# A minibinder against a RelE/ParE family toxin

An arginine in a surface loop marked this site on a type II toxin-antitoxin system RelE/ParE family toxin from Cytophagales. Beside it lay a hydrophobic patch of methionine, tyrosine and leucine, with polar residues around the rim. All structures and binding effects described here were computed, and nothing was measured.

Target sequence: MTDIYFSQEAEQQLEEIVNYLSENWSEQVKINFLALLADKLQLIVQMPEMYRRSEKREGLRECVLNRQTVLYYKTTPDSIEVVALLSARRGPDE

Starting binder, 94 residues: NPAYRKAIEPIGNSIKFLEGGKGIPKSLLEKLKDLISKFTNSKDKRIKDDAELIMVILNFIKANADDPEKVKKAIIVLIEGLALFKDDLEKRLQ

The predicted pose of the binder on its target:
């Protein structure tokens, strides 16, 4: 089973997103986001090569979580590293 | 580019069918492979990369046809890849 883990940067970005959702929306919106993230991580673990390569972030693949957030990851032979969780406003395209 | 325009509606129809949750008929799989293969030699790098990725997903589905859970998850990723490809084609027509 390939291990998946978050970089320190991605962990901080996740915390910022979760805090933002709790403060500005609702607990249910936060829960829905975390469930969506878990679902996407499962797909990435099972099929790590089936998300497109990023043009702007060389060496990374990108998985669109929702309209607001793109997950960036890279693969090594033994693991998957989630490198960043960034705004989708202009991430995949304007 | 007339090839881009001709591909958009069949891709959209395929997405709608796949979103119905009824799996992927062998005829639709082969139709998508034929359609997408026309773009794997595109001079536009993003279009070429999108097409190559979708071909990887379609071949994965074919190779794993006897594992319904793998196919179900691969269809989710296929829908997402087709939607991104369709969007990239549409942007090139604007």
């Amino acid at each position: 089973m390939t291990d998946i883990y978050f970089s320190q940067e991605a962990e901080q970005q996740l915390e910022e997103i979760v805090n933002y959702l709790s403060e500005n929306w609702s607990e249910q919106v936060k829960i829905n986001f975390l469930a969506l993230l878990a679902d996407k991580l499962q797909l990435i673990v099972q099929m790590p090569e089936m998300y497109r390569r990023s043009e702007k972030r060389e060496g990374l693949r990108e998985c669109v979580l929702n309209r607001q957030t793109v997950l960036y990851y890279k693969t090594t032979p033994d693991s998957i590293e989630v490198v960043a969780l960034l705004s989708a406003r202009r991430g995949p395209d304007e | 580019n007339p090839a881009y325009r001709k591909a958009i509606e069949p891709i959209g129809n395929s997405i709608k069918f796949l979103e119905g949750g009824k799996g992927i008929p062998k005829s639709l799989l082969e139709k998508l492979k034929d359609l997408i293969s026309k773009f794997t030699n595109s001079k536009d790098k993003r279009i070429k990369d999108d097409a190559e990725l979708i071909m990887v997903i379609l071949n994965f589905i074919k190779a794993n046809a006897d594992d319904p859970e793998k196919v179900k998850k691969a269809i989710i990723v296929l829908i997402e890849g087709l939607a991104l490809f369709k969007d990239d084609l549409e942007k090139r027509l604007q």

The binder met the target through helices 3 and 4. Its Arg46, Asp50, Leu53, Leu84 and Asp88 gathered around the loop arginine, target Arg52, while other side chains covered the patch of target Leu43, Met47, Met50 and Tyr51. Each variant was made from and compared with the incumbent, the best design up to that point. Mutations were carried forward only when their variant became the incumbent.

## The methionine patch and its rim

The first variant changed binder Phe60 to Tyr and Val77 to Pro. Both original residues touched target Met47 and Met50, and the valine also met Tyr51. The variant was predicted to bind worse. Those contacts survived and binder Ile76 reached target Leu43, so the contacts did not explain the decline. Proline, which lacks a backbone amide hydrogen, may have disturbed helix 4.

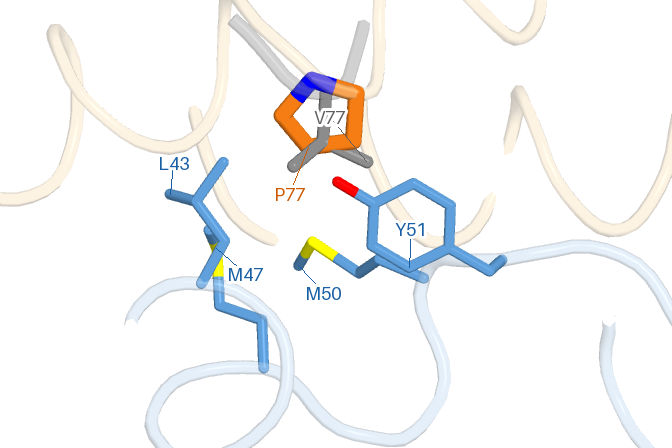
Binder Val77 to Pro beside target Leu43, Met47, Met50 and Tyr51, with the old side chain gray, the new one orange and target residues blue. In every panel, a dashed line is a polar contact in that particular model; some don't hold up in repeat predictions, and the text doesn't count them.

Binder Lys73 to Val was paired with Glu80 to Tyr. The lysine had rested against target Leu43 and hydrogen-bonded to Gln46; the glutamate had formed a salt bridge with target Lys40 and a hydrogen bond with Tyr51. Together the mutations were predicted to weaken binding greatly. The binder could no longer be placed reliably, perhaps because helix 4 had lost its polar anchors.

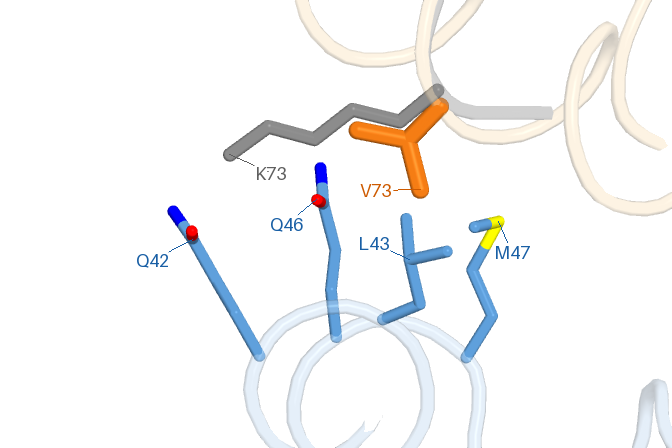
Binder Lys73 to Val, superimposed on the incumbent's pose, near target Gln42, Leu43, Gln46 and Met47.

On binder helix 3, Val56 to Lys accompanied Phe60 to Tyr. The valine had touched target Met50, and the phenylalanine both Met47 and Met50. This variant was predicted to bind better and became the incumbent. Both positions kept their contacts, and Lys56 added a salt bridge to target Glu49. Lysine plausibly suited the patch's edge by offering a hydrocarbon stem to the methionine and a charged tip to the acid, although neither mutation was tested alone.

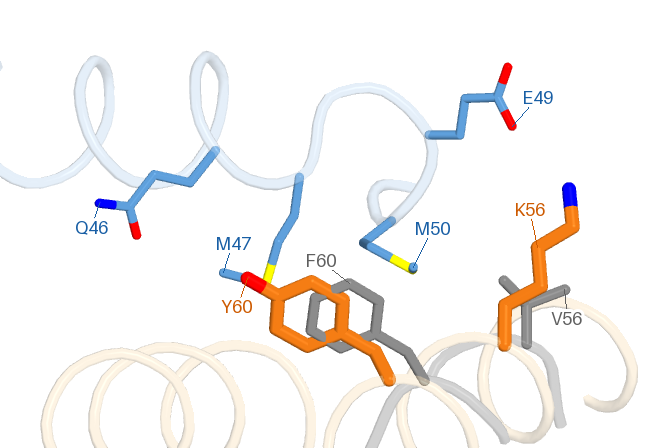
Binder Phe60 to Tyr and Val56 to Lys, facing target Gln46, Met47, Glu49 and Met50.

## The loop around target Arg52

Next came binder Arg46 to Glu and Leu53 to Ser. The arginine had formed a salt bridge with target Glu55 while sitting near the like-charged Arg52, and the leucine had covered target Met50, Tyr51 and Arg52. The pair was predicted to weaken binding. Glu46 paired with target Arg52 but approached Glu55, trading one repulsion for another. Ser53 hydrogen-bonded to the target backbone at Met50 and Arg52, which may not have repaid the lost hydrophobic cover.

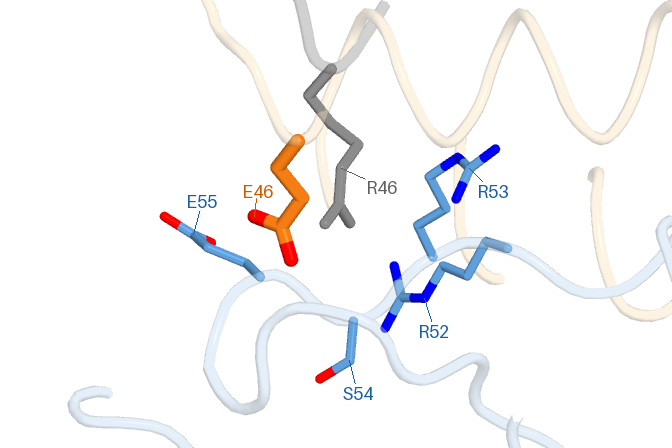
Binder Arg46 to Glu alongside target Arg52, Arg53, Ser54 and Glu55.

Binder Asp50, a salt-bridge partner of target Arg52, was changed to Glu, and Leu53, which lay across target Met50, Tyr51 and Arg52, to Tyr. The result was predicted to bind far worse. No trustworthy model of the complex emerged. Tyrosine may have been too bulky for the leucine's place, but this variant could not separate the mutations.

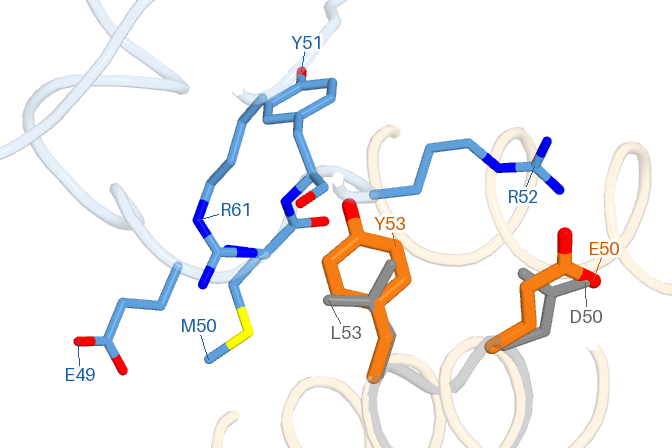
Binder Leu53 to Tyr and Asp50 to Glu, overlaid on the incumbent's pose, with target Met50, Tyr51, Arg52 and neighbors.

Another variant combined binder Asp49 to Glu, Ala51 to Gly and Gly81 to Gln, at positions that had made no consistent contact with the target. It was predicted to bind better, and all three mutations entered the incumbent. Gln81 hydrogen-bonded to the backbone of target Arg52, binder Glu49 grazed target Arg53, and Gly51 stayed out of contact. The glutamine's reach to the loop backbone was a plausible explanation, though its contribution was not isolated.

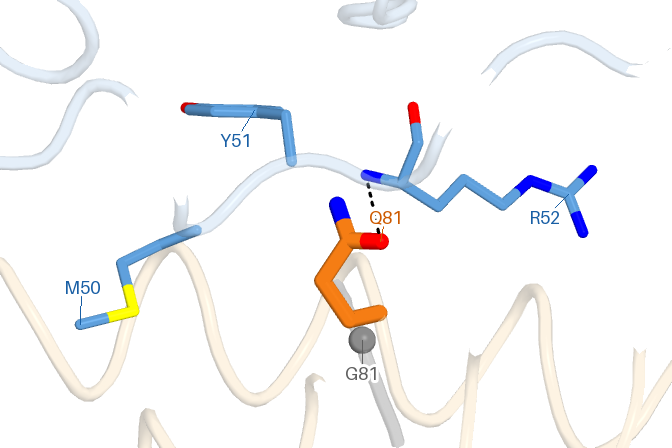
Binder Gly81 to Gln next to target Met50, Tyr51 and Arg52.

## Helix 4 over target Leu43 and Met47

Binder Lys45 to Glu was tried with Val77 to Pro. The lysine had no regular partner on the target, whereas the valine sat against target Leu43, Met50 and Tyr51. These mutations were predicted to weaken binding sharply. Glu45 found no partner either, Pro77 touched target Met47 in place of Leu43, and binder Glu80 lost its hydrogen bond to target Tyr51. Distortion of helix 4 by proline was again a possible cause.

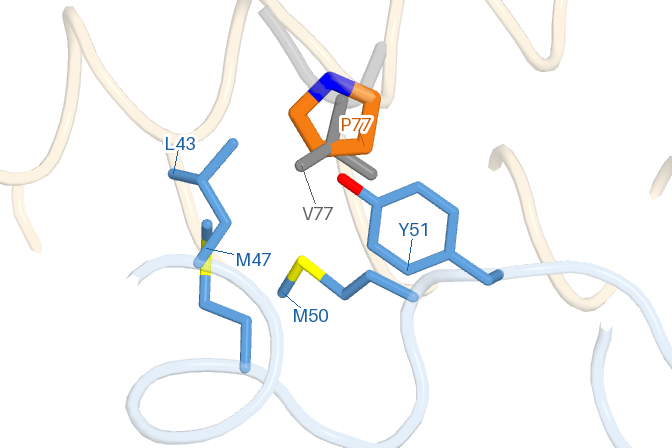
Binder Val77 to Pro among target Leu43, Met47, Met50 and Tyr51.

Binder Ala74 to Gly and Ile76 to Phe altered residues that only brushed target Met47 and Leu43, respectively. The variant was predicted to bind worse. Phe76 made fuller contact with Leu43 and Gly74 still skimmed Met47, but binder Gln81 lost its hydrogen bond to the target backbone. The larger ring may have nudged the helix, or glycine may have loosened it.

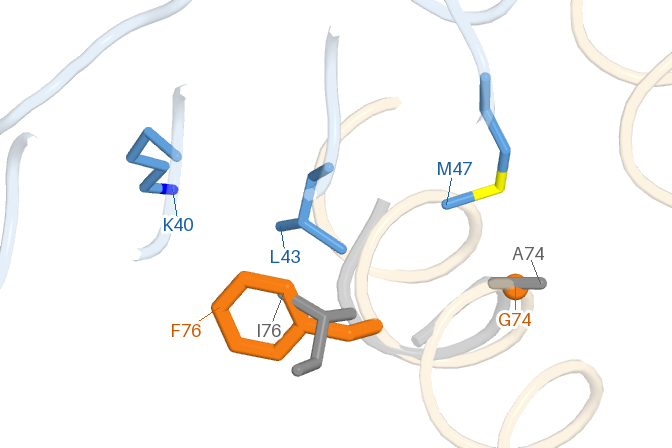
Binder Ile76 to Phe and Ala74 to Gly near target Lys40, Leu43 and Met47.

## Side chains and backbone of the target loop

Binder Asp50 to Pro came with Leu53 to Met. The aspartate had formed a salt bridge with target Arg52, and the leucine had spanned target Met50, Tyr51 and Arg52. This design was predicted to bind much worse. Met53 kept the leucine's partners, but Pro50 made no lasting contact, and binder Arg46 lost its contact with target Arg52 and its hydrogen bond to the Arg53 backbone. Removing the acid and putting proline into helix 3 could each have contributed.

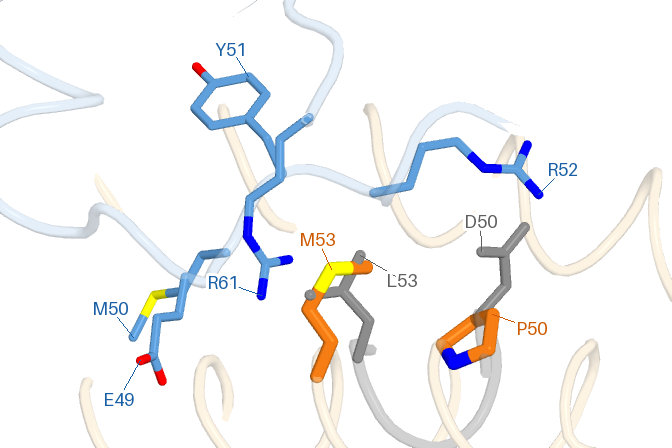
Binder Leu53 to Met and Asp50 to Pro, with target Glu49, Met50, Tyr51, Arg52 and Arg61.

Binder Arg46 to Gln and Gln81 to Leu replaced side chains that hydrogen-bonded to the target backbone, at Arg53 and Arg52 respectively; the arginine also paired with target Glu55. The combination was predicted to weaken binding severely. Gln46 only grazed target Arg52 and Glu55, and Leu81 hardly reached target Met50. Binder Leu53 also parted from target Tyr51, and Val77 from target Met50, suggesting that the polar links had helped seat the hydrophobic residues.

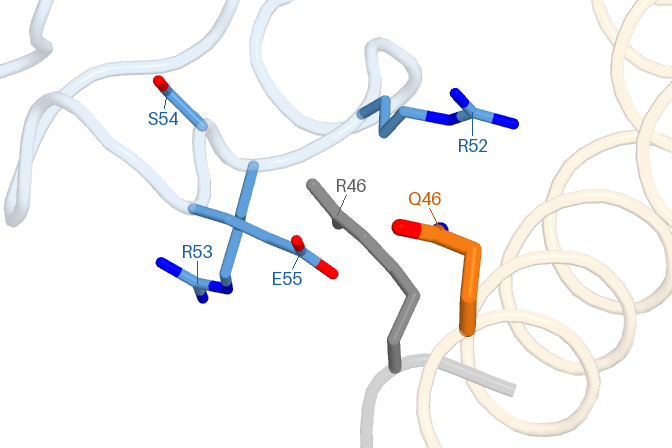
Binder Arg46 to Gln opposite target Arg52, Arg53, Ser54 and Glu55.

## The Gln46 and Met47 edge of the target

Binder Ile57, which touched target Met50, was mutated to Leu, and Lys73, which lay against target Leu43 and Gln46, to Ile. The variant was predicted to bind worse. Both new residues and binder Ala74 settled against target Met47, but Ile73 did not reach Leu43, and binder Tyr60 left target Met50. Extra contact with Met47 apparently did not compensate for the losses nearby.

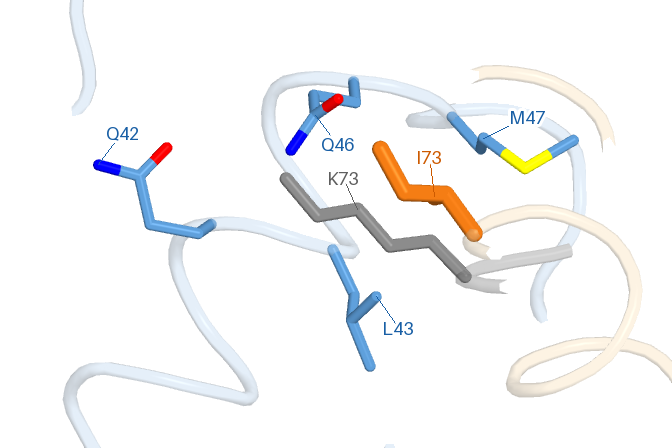
Binder Lys73 to Ile beside target Gln42, Leu43, Gln46 and Met47.

## Around target Arg52 and Lys40

Two binder acids were lengthened, Asp50 to Glu and Asp87 to Glu. The former had leaned on target Arg52 in a salt bridge, while the latter had no persistent target contact. The mutations were predicted to strengthen binding, and this variant became the incumbent. Glu50 kept the salt bridge, Glu87 remained unengaged, and binder Arg46 no longer pressed against Arg52, though the charges stayed close. These small differences did not clearly explain the gain.

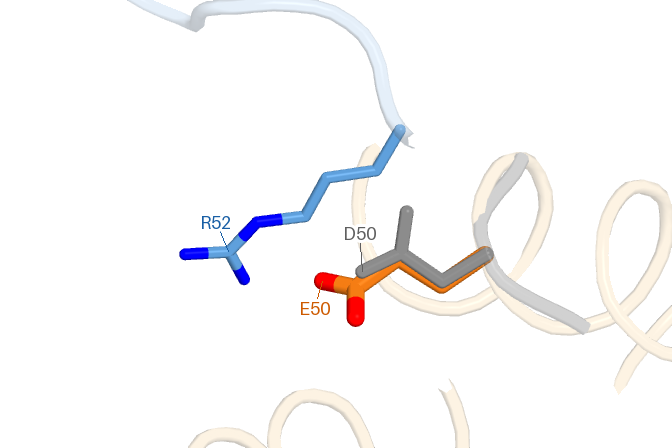
Binder Asp50 to Glu with target Arg52.

Binder Leu53 to Tyr was then combined with Leu84 to Trp. Both leucines had touched target Arg52, and Leu53 also met target Met50 and Tyr51. The variant was predicted to bind far worse, and its position on the target was left uncertain. Both variants carrying Tyr53 had ended this way, which suggested little room for a ring there, although each had another mutation.

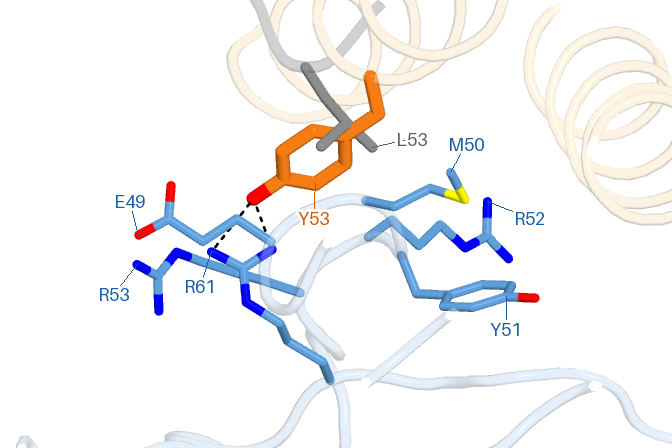
Binder Leu53 to Tyr, superimposed on the incumbent's pose, near target Met50, Tyr51, Arg52 and neighbors.

Binder Glu49 to Phe and Glu80 to Leu replaced, respectively, an acid with no stable target contact and the salt-bridge partner of target Lys40. They were predicted to weaken binding greatly. The binder adopted a different pose, with Leu80 against target Phe6, Leu34, Leu37 and Ala38, and Phe49 just reaching target Gln42. The exchange may have removed a charge that oriented the binder while encouraging hydrophobic contact elsewhere.

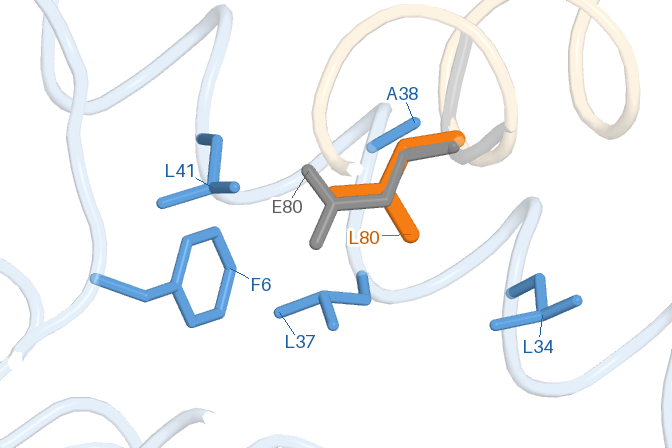
Binder Glu80 to Leu, with the incumbent overlaid on the new pose, near target Phe6, Leu34, Leu37, Ala38 and Leu41.

## Helix 3 and target Glu49

Binder Tyr60 to Arg was paired with Ala74 to Met. The tyrosine had covered target Met47 and Met50, and the alanine had lightly touched Met47. This variant was predicted to bind worse. Arg60 kept Met50 but not Met47, and took over the salt bridge to target Glu49 from binder Lys56. Met74 engaged Met47 and binder Leu84 reached target Val64, while Val77 lost target Leu43. The arginine seemed to displace an existing charge pair at the cost of aromatic cover.

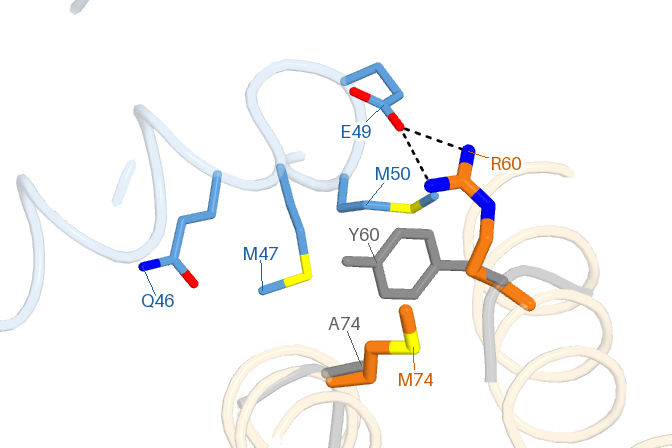
Binder Tyr60 to Arg and Ala74 to Met, facing target Gln46, Met47, Glu49 and Met50.

Binder Arg46 to Tyr, Lys56 to Met and Leu84 to Ile were made together. The arginine had engaged target Glu55 and the Arg53 backbone, the lysine target Glu49 and Met50, and the leucine target Arg52. The resulting design was predicted to bind much worse. The new residues still touched Glu55, Met50 and Arg52, respectively, but the salt bridges and backbone hydrogen bond were gone. Simple contact was probably a poor substitute for matched charges.

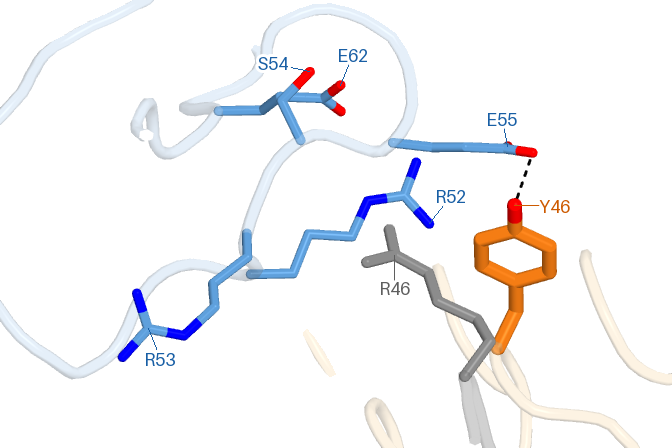
Binder Arg46 to Tyr alongside target Arg52, Arg53, Ser54, Glu55 and Glu62.

Binder Lys56 to His, Tyr60 to Leu and Leu84 to Gln changed the partners of target Glu49 and Met50, of Met47 and Met50, and of Arg52, respectively. The set was predicted to weaken binding sharply. His56 retained Met50 without the salt bridge, and Leu60 only brushed Met47. Gln84 stayed against Arg52 and added a hydrogen bond, which apparently could not offset the losses on helix 3.

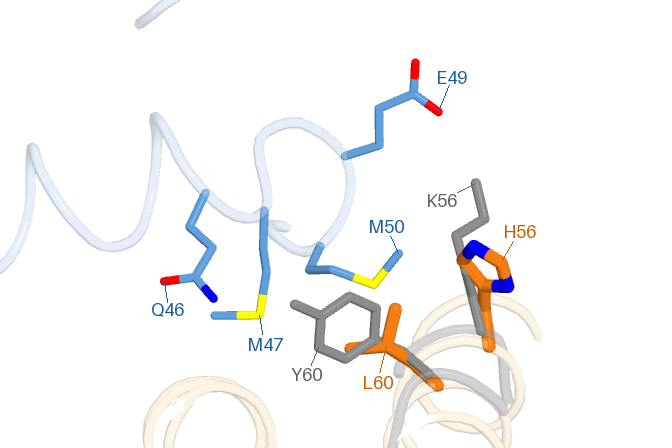
Binder Lys56 to His and Tyr60 to Leu near target Gln46, Met47, Glu49 and Met50.

## From the loop to the patch

Binder Glu50 to Met was combined with Val77 to Pro. The glutamate had paired with target Arg52, and the valine had nestled among target Leu43, Met47, Met50 and Tyr51. The variant was predicted to bind far worse. The pose shifted, the new methionine found no regular partner, and Pro77 missed Met47. Binder Lys56 and Tyr60 left target Met50, and Lys73 lost its hydrogen bond to target Gln46. Proline was a likely contributor, since every variant carrying Pro77 fared poorly, but the missing salt bridge may also have mattered.

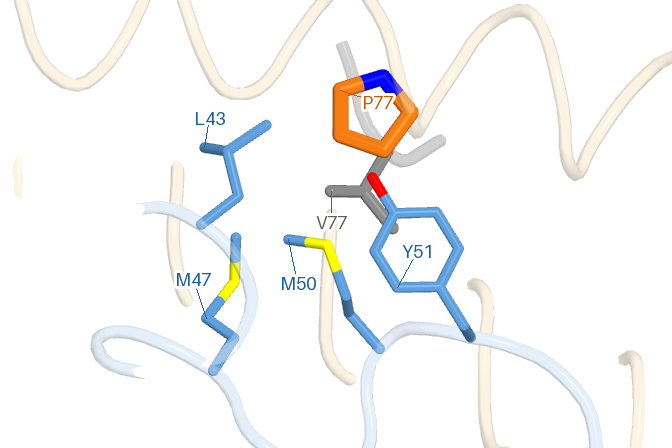
Binder Val77 to Pro opposite target Leu43, Met47, Met50 and Tyr51.

## The whole interface

The best design carried Asp49 to Glu, Asp50 to Glu, Ala51 to Gly, Val56 to Lys, Phe60 to Tyr, Gly81 to Gln and Asp87 to Glu. It was predicted to bind far better than the starting binder, and its interface was modelled with confidence.

Final binder: NPAYRKAIEPIGNSIKFLEGGKGIPKSLLEKLKDLISKFTNSKDKRIKEEGELIMKILNYIKANADDPEKVKKAIIVLIEQLALFKEDLEKRLQ

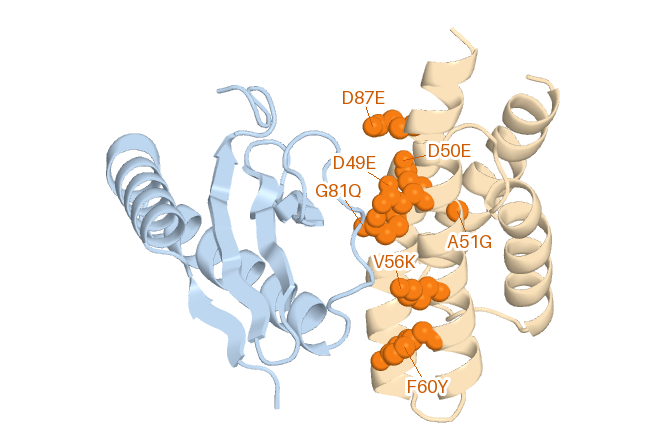
The final complex, with the target pale blue, the binder pale orange and side chains that differed from the start as orange spheres.

The predictions favored a hydrophobic center of moderate bulk over target Leu43, Met47, Met50 and Tyr51, formed by aliphatic binder residues at 53, 57, 76 and 77 and an aromatic ring at 60. Around target Arg52, they favored binder acids at 50 and 88, leucine at 84, and glutamine at 81 to reach the backbone. At the rim, the preferred design matched binder Arg46 to target Glu55 and the Arg53 backbone, Lys56 to target Glu49, Lys73 to target Gln46, and Glu80 to target Lys40.

They disfavored proline in either interface helix, tyrosine or serine at binder position 53, and hydrophobic replacements for the polar anchors, even where new contacts appeared. Because every variant combined mutations, these preferences remained inferences, best supported where a pattern recurred.